Interviewer: A tyrosine in a loop, close to a tryptophan, marks the site on our target, the ATP-dependent DNA helicase RecG from Bacillales. The binder is a 75-residue helical minibinder.

The target sequence is: MKNKSEIMRIIQQLDHHIADDFEAQDLDFKQWNYSAVEENVNKMIKYAVCMANGGGGSVVFGVADKVRGIDNVLIGVPFDVDIKELQKRVFENTDPHIIPSFDELFYKDHSIRLLVMNVLPETPPYTITGGTATIRQGKECLPYRNNS

The starting binder is: MTQAERDQAEATEFILIARKTLFKTMAAGGSEEGLRIYSRFLAEFDRGKSREERRRVFRLYLRLLEAALRRARAQ

In silico complex, binder last:
């Protein structure tokens, strides 16, 4: 799993590369959707499950993954989005419960906030509570089928 | 393109426009005021429940950022 400094070095390359080029088993990038606020948290829960089932990893929120030009790529996350509330929402909506850790990254004199959700490697299976399961395989979060 | 995809694209465009004005304000020496206004913009914009509400918030805060830019340039 990449640390905060490694992720920041990748972000600094996005003037010349798209974020999708750096996605891997342990790293994904997601844009924050300002037009559908509830979808950001739903996505966070899904990818927490996905990473937990797939050996752990990080999801960087506030980054467009198929765009070049660092000022266009770094959409950001609102400054008042509360990490403790996000942790609570993921915990409450995962089975078994997941407690992600979060890092903040700032770009351009703190004008842009990014959130890094870190999910430890866990023993599968994990699901969204009352819902579906996914697993990270390469750059994808795929439907998770158990041996049953 | 779905309506949801169009709404997300419009919202992203508004963010980028407001941020260009913020960056000009910061370059002119108005970083504290500029960042305060932009912070409130993002928070209120994220709370928007409709396209009309998001457009109102965008227009309001773009005017505030432009005023901050003018104040910074008057230094």

How much is known about this pair?

Designer: Every structure and outcome here is computed rather than measured, and may be mistaken. The starting binder has no reliable placement on the target, so I can't say what its residues touch. Each design is compared with the parent, meaning the best binder so far.

Interviewer: What's the likely effect of changing the binder's Leu16 to Glu and Leu22 to Ile in helix 1, with Asp46 to Leu in helix 2?

Designer: A predicted loss in binding. The variant has no dependable placement either, so contacts can't explain it.

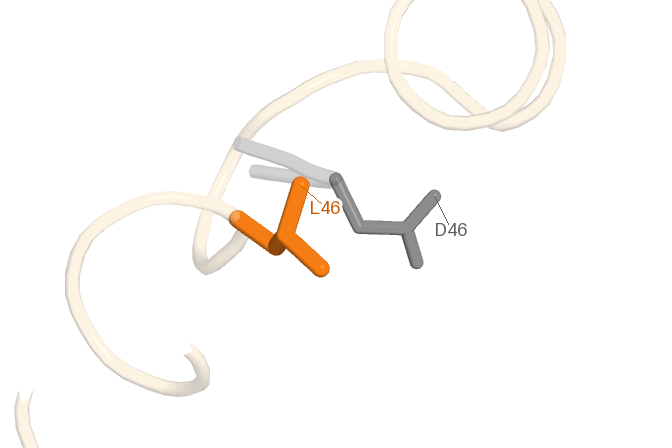
Asp46 to Leu, with the parent overlaid and no target residue near enough to draw; close-ups show old side chains in gray, new ones in orange and target residues in blue. In every panel, a dashed line is a polar contact in that particular model; the discussion ignores those that don't recur across predictions.

Interviewer: Does Leu42 to Tyr, in helix 2, enhance binding?

Designer: No, it is predicted to reduce binding. Tyrosine adds bulk and a hydroxyl, but where they would sit is uncertain.

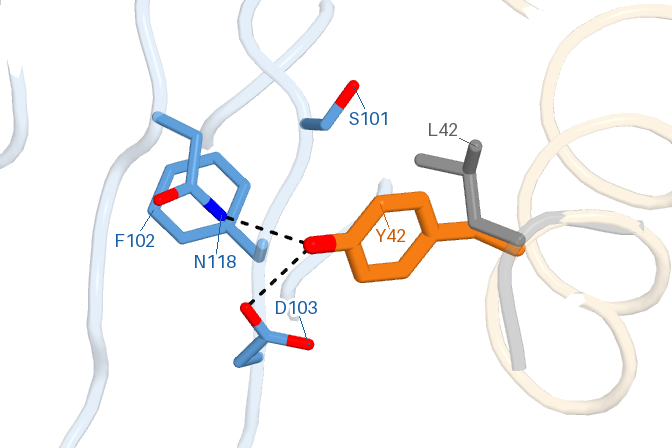
Leu42 to Tyr, parent overlaid, with target Ser101, Phe102, Asp103 and Asn118.

Interviewer: Is the helix 1 combination of Gln8 to Arg, Ala11 to Ser and Thr12 to Val an upgrade?

Designer: No, a predicted downgrade. The complex stays unresolved, and I can't single out any one substitution.

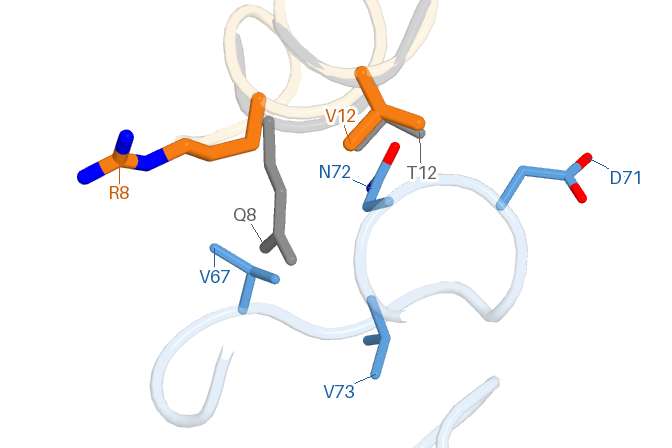
Gln8 to Arg and Thr12 to Val, parent overlaid, with target Val67, Asp71, Asn72 and Val73.

Interviewer: Suppose Arg54 to Leu were present in helix 3. Would this become a poorer binder?

Designer: Yes, a poorer one, by prediction. A positive charge gives way to a hydrophobic group, with no trustworthy contacts to show why that matters.

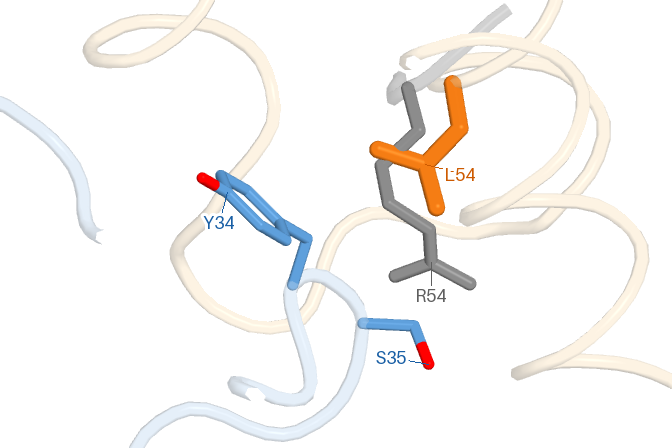
Arg54 to Leu, with target Tyr34 and Ser35.

Interviewer: If the parent acquires Gln8 to His and Met26 to Tyr in helix 1, plus Asp46 to Val, which direction would binding move?

Designer: Downward, most likely. The binder still finds no definite position, leaving the cause open.

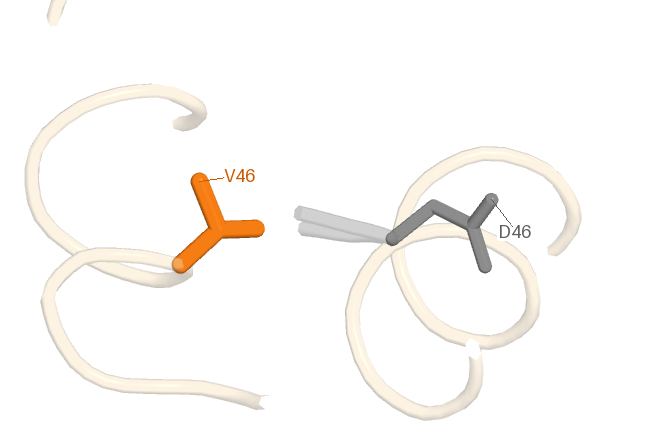
Asp46 to Val, parent overlaid, with no target residue within drawing range.

Interviewer: Assess Arg19 to Val and Phe23 to Asn in helix 1, with Ala43 to Leu in helix 2. Is that likely to gain or lose affinity?

Designer: It is expected to lose affinity. Helix 1 gives up a charge and an aromatic ring, though the structure is too uncertain to blame either.

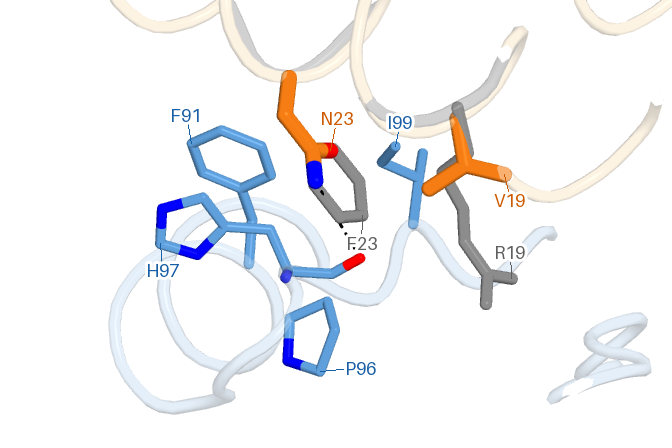
Arg19 to Val and Phe23 to Asn, parent overlaid, with target Phe91, Pro96, His97 and Ile99.

Interviewer: What's the likely effect of Tyr38 to Arg, Ala43 to Gln and Arg47 to Glu, all in helix 2?

Designer: A drop in predicted binding. The charge pattern along that helix changes considerably, but no credible interface emerges to interpret.

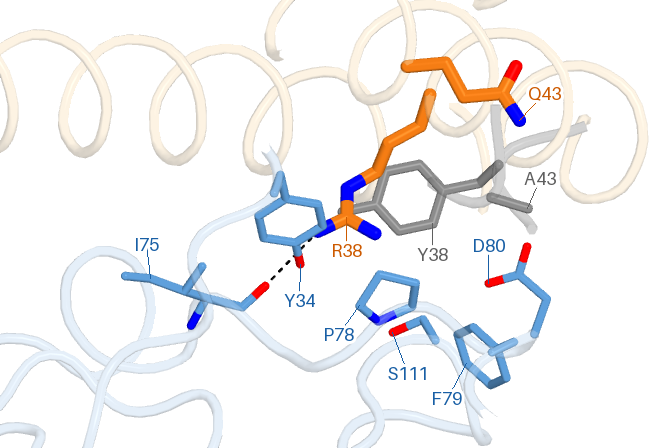
Tyr38 to Arg and Ala43 to Gln, with target residues including Tyr34, Pro78, Phe79 and Asp80.

Interviewer: Does Phe23 to Leu, on its own, enhance binding?

Designer: No, computed binding falls. The position stays hydrophobic while losing its ring, and its partners remain unknown.

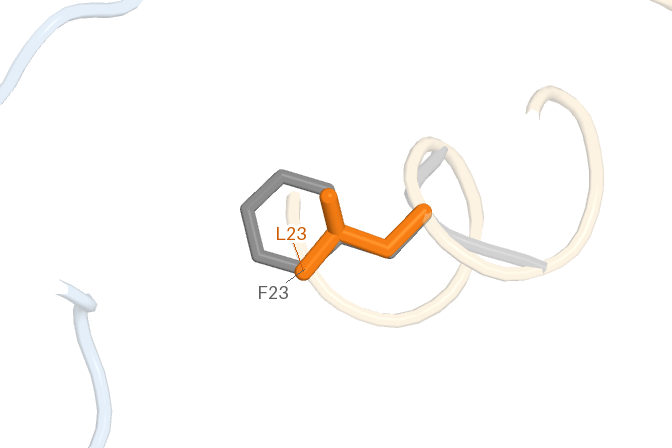
Phe23 to Leu, parent overlaid, with no target residue close enough to show.

Interviewer: Is Thr12 to Gln an upgrade?

Designer: No, an expected downgrade. The longer polar side chain leaves the docking just as unsettled, so I have no structural explanation.

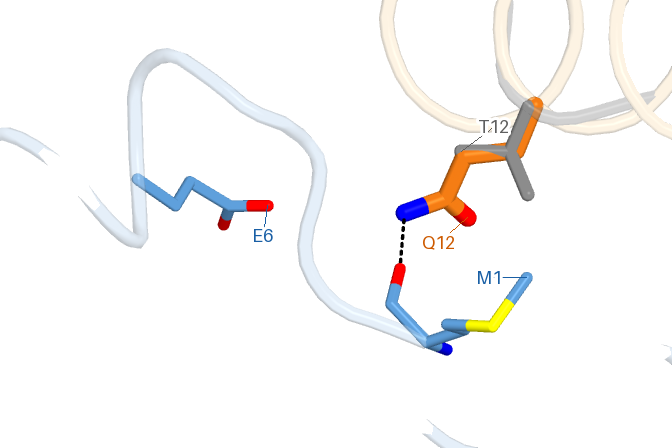
Thr12 to Gln, parent overlaid, with target Met1 and Glu6.

Interviewer: Suppose Arg19 to Met, Met26 to Leu and Arg54 to Val were present. Would the binder be poorer?

Designer: Yes, it is predicted to be poorer. Two positive charges disappear, again without a clear binding arrangement. The starting sequence remains the parent.

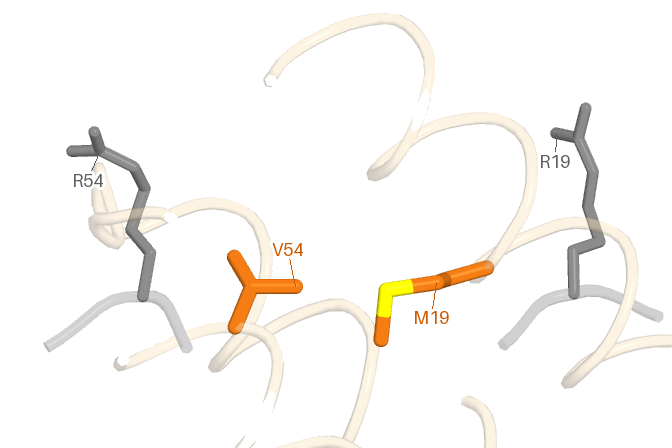
Arg19 to Met and Arg54 to Val, parent overlaid, with no target residue near enough to appear.

Interviewer: If the parent acquires Asp46 to Asn, which way would binding move?

Designer: Upward, most likely, and by a large margin. The binder now has a well-defined modelled position. Its Asn46 hydrogen-bonds to target Trp32 and rests against Tyr34, Val37 and Pro78.

Asparagine is about the size of aspartate but neutral, so I infer that this largely hydrophobic patch accepts a hydrogen-bonding group while making a negative charge costly to bury. Leucine and valine also remove the charge, but their side chains cannot form that bond. Both come with other substitutions, however, so that comparison is loose. The Asn46 design becomes the parent.

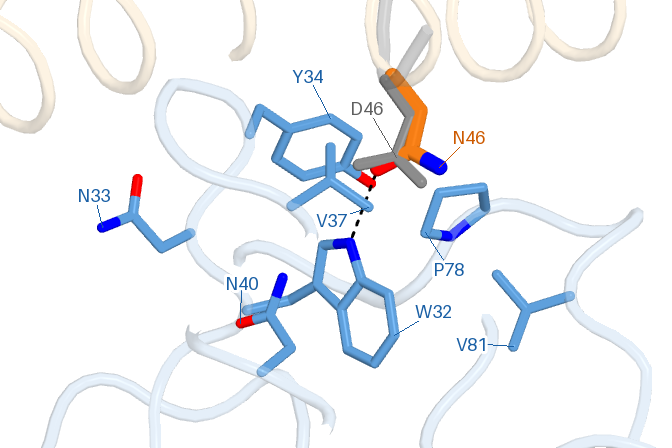
Asp46 to Asn, with target residues including Trp32, Tyr34, Val37 and Pro78.

Interviewer: Assess Thr12 to Val together with Ser31 to Lys, in helix 2. Is affinity likely to rise or fall?

Designer: In the parent, Thr12 hydrogen-bonds to target Gln31 and lies against Ile75, while the binder's Ser31 has no consistent partner. The design is predicted to gain affinity.

Val12 keeps the Ile75 contact, and Lys31 forms a salt bridge with target Asp109. The binder's Gln8 also shifts, giving up its hydrogen bond to target Asn33 for bonds to Gln31 and the Trp32 backbone. Valine plausibly suits the hydrophobic isoleucine while Gln8 takes over the polar role, but the salt bridge could contribute too. Both substitutions carry forward.

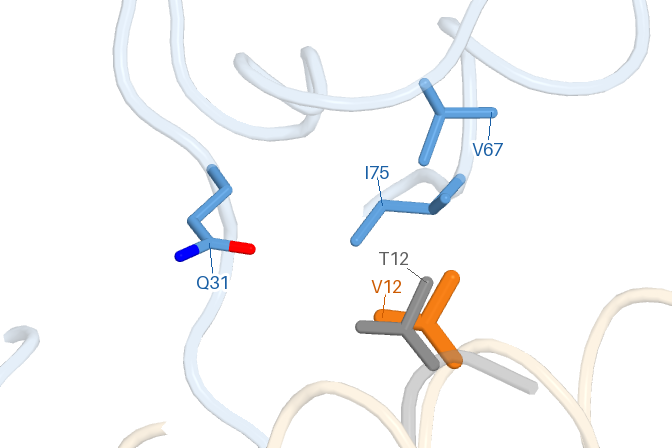
Thr12 to Val, with target Gln31, Val67 and Ile75.

Interviewer: What's the likely effect of Leu42 to Tyr in this parent?

Designer: Leu42 nestles against target Tyr34, Pro78 and Phe79. Replacing it brings a large predicted loss in binding. The binder no longer docks convincingly. Leucine probably fits a snug hydrophobic space among those rings, where tyrosine's larger, rigid ring and hydroxyl are hard to accommodate. Leu42 stays.

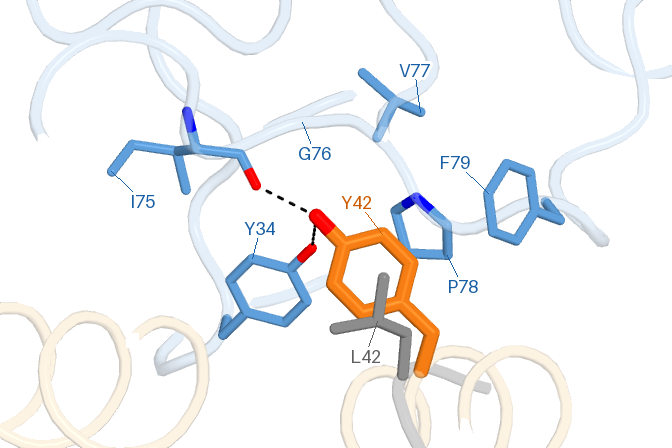
Leu42 to Tyr, with target residues including Tyr34, Ile75, Pro78 and Phe79.

Interviewer: Does Asp7 to Glu in helix 1, with Leu42 to Arg and Arg47 to Gly, enhance binding?

Designer: Asp7 only grazes target Ser35, Leu42 occupies that hydrophobic patch, and Arg47 forms a salt bridge with target Asp80. No, the combination sharply reduces predicted binding.

The placement becomes unreliable again. Arginine at 42 would put a charge among nonpolar groups, while glycine at 47 removes the salt bridge and may loosen the helix. Either could hurt, and the three effects can't be separated. None is kept.

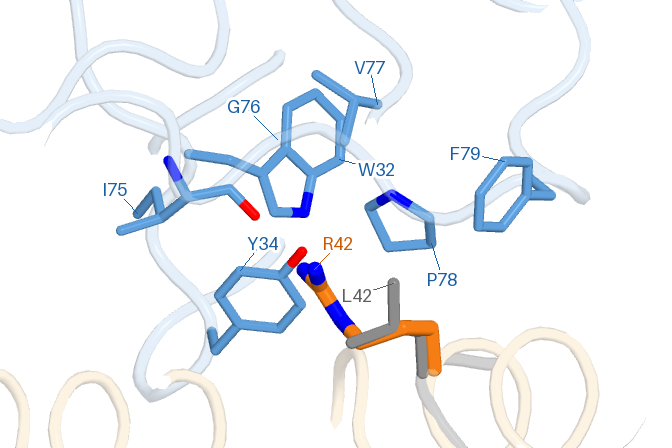
Leu42 to Arg, laid onto the parent's pose, with target residues including Trp32, Tyr34, Pro78 and Phe79.

Interviewer: Is Leu16 to Val with Lys31 to Leu an upgrade?

Designer: Leu16 leans on target Asn72, and Lys31 pairs with target Asp109. No, it is a large predicted downgrade.

Val16 hardly reaches target Asp71 and Asn72, Leu31 merely brushes Asp109, and the binder's Tyr38 loses contact with target Phe79. Valine is shorter than leucine and less comfortable in a helix, while Leu31 puts a greasy group beside a carboxylate. Either might explain the drop. The parent stands.

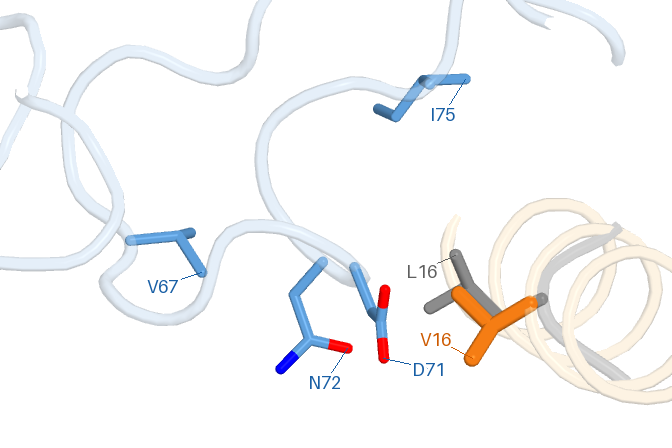
Leu16 to Val, with target Val67, Asp71, Asn72 and Ile75.

Interviewer: Suppose Lys31 to Ala, Ser39 to Arg and Phe45 to Leu were present, all in helix 2. Would this become a poorer binder?

Designer: Lys31 holds the salt bridge to target Asp109, Ser39 touches target Phe79, and Phe45 sits against target Tyr34. No, it is predicted to be a better one.

Arg39 keeps the Phe79 contact and adds a hydrogen bond to the backbone of target His110. Leu45 still meets Tyr34, while Ala31 has no lasting contact. Elsewhere, the binder's Leu16, Arg19 and Tyr38 lose their packing against target Asn72, Ile75 and Phe79, respectively.

Arginine's long reach may help outweigh those losses, but no design isolates it. The Asp109 salt bridge appears dispensable in this combination. All three substitutions are kept.

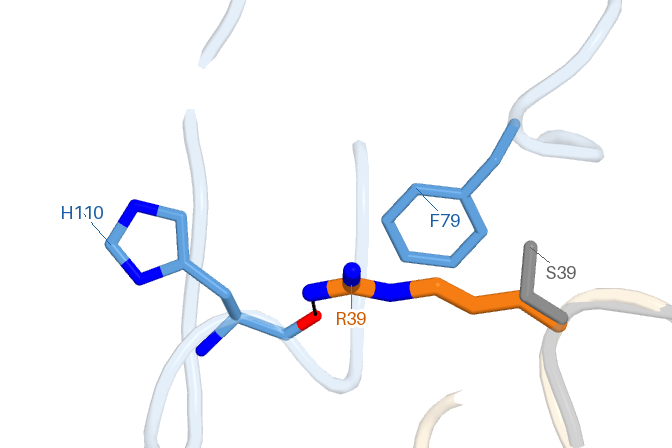
Ser39 to Arg, with target Phe79 and His110.

Interviewer: Which design comes out best overall?

Designer: That last one, with predicted binding far better than the start. It carries Thr12 to Val, Ser31 to Ala, Ser39 to Arg, Phe45 to Leu and Asp46 to Asn, and its interface is modelled with confidence.

Its sequence is: MTQAERDQAEAVEFILIARKTLFKTMAAGGAEEGLRIYRRFLAELNRGKSREERRRVFRLYLRLLEAALRRARAQ

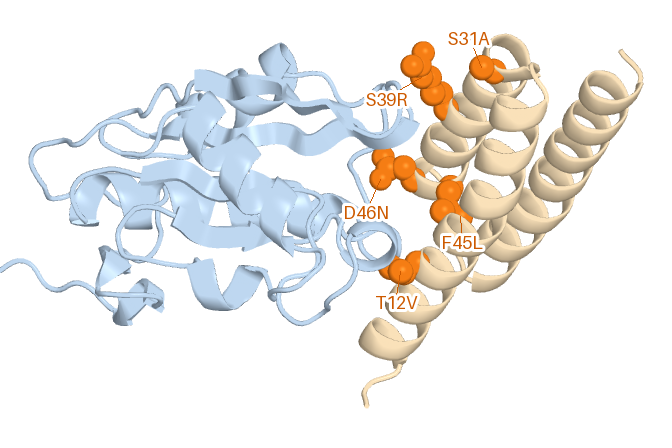
The whole final complex, with the target in pale blue, the binder in pale orange and side chains that differ from the start as orange spheres.

Interviewer: So what does this target want from a binder?

Designer: The predictions favor a helix 2 that covers target Trp32, Tyr34, Pro78 and Phe79. Single substitutions give the clearest support to a small, neutral hydrogen-bonding side chain at binder position 46, namely asparagine, and to leucine at 42. Around them, Leu45 offers a hydrophobic surface to Tyr34, Arg39 spans Phe79 and the His110 backbone, and Arg47 complements Asp80.

On helix 1, they favor hydrophobic Val12 and Ile15 against target Ile75 and Tyr34, flanked by long polar side chains. Gln8 bonds to target Gln31 and the backbone of Trp32, Tyr34 and Ser35, while Arg19 bonds to the backbone of Asp71, Leu74 and Ile75. The binder's Phe23, Met26, Leu35 and Arg54 extend the interface to target Lys108, Asp109, Ser111 and Ser35, respectively. These roles rest mainly on modelled contacts and combined substitutions, so they are less certain.

The predictions argue most directly against aspartate at 46 and tyrosine at 42. More tentatively, they favor avoiding a charge at 42, glycine at 47, and valine at 16 paired with leucine at 31.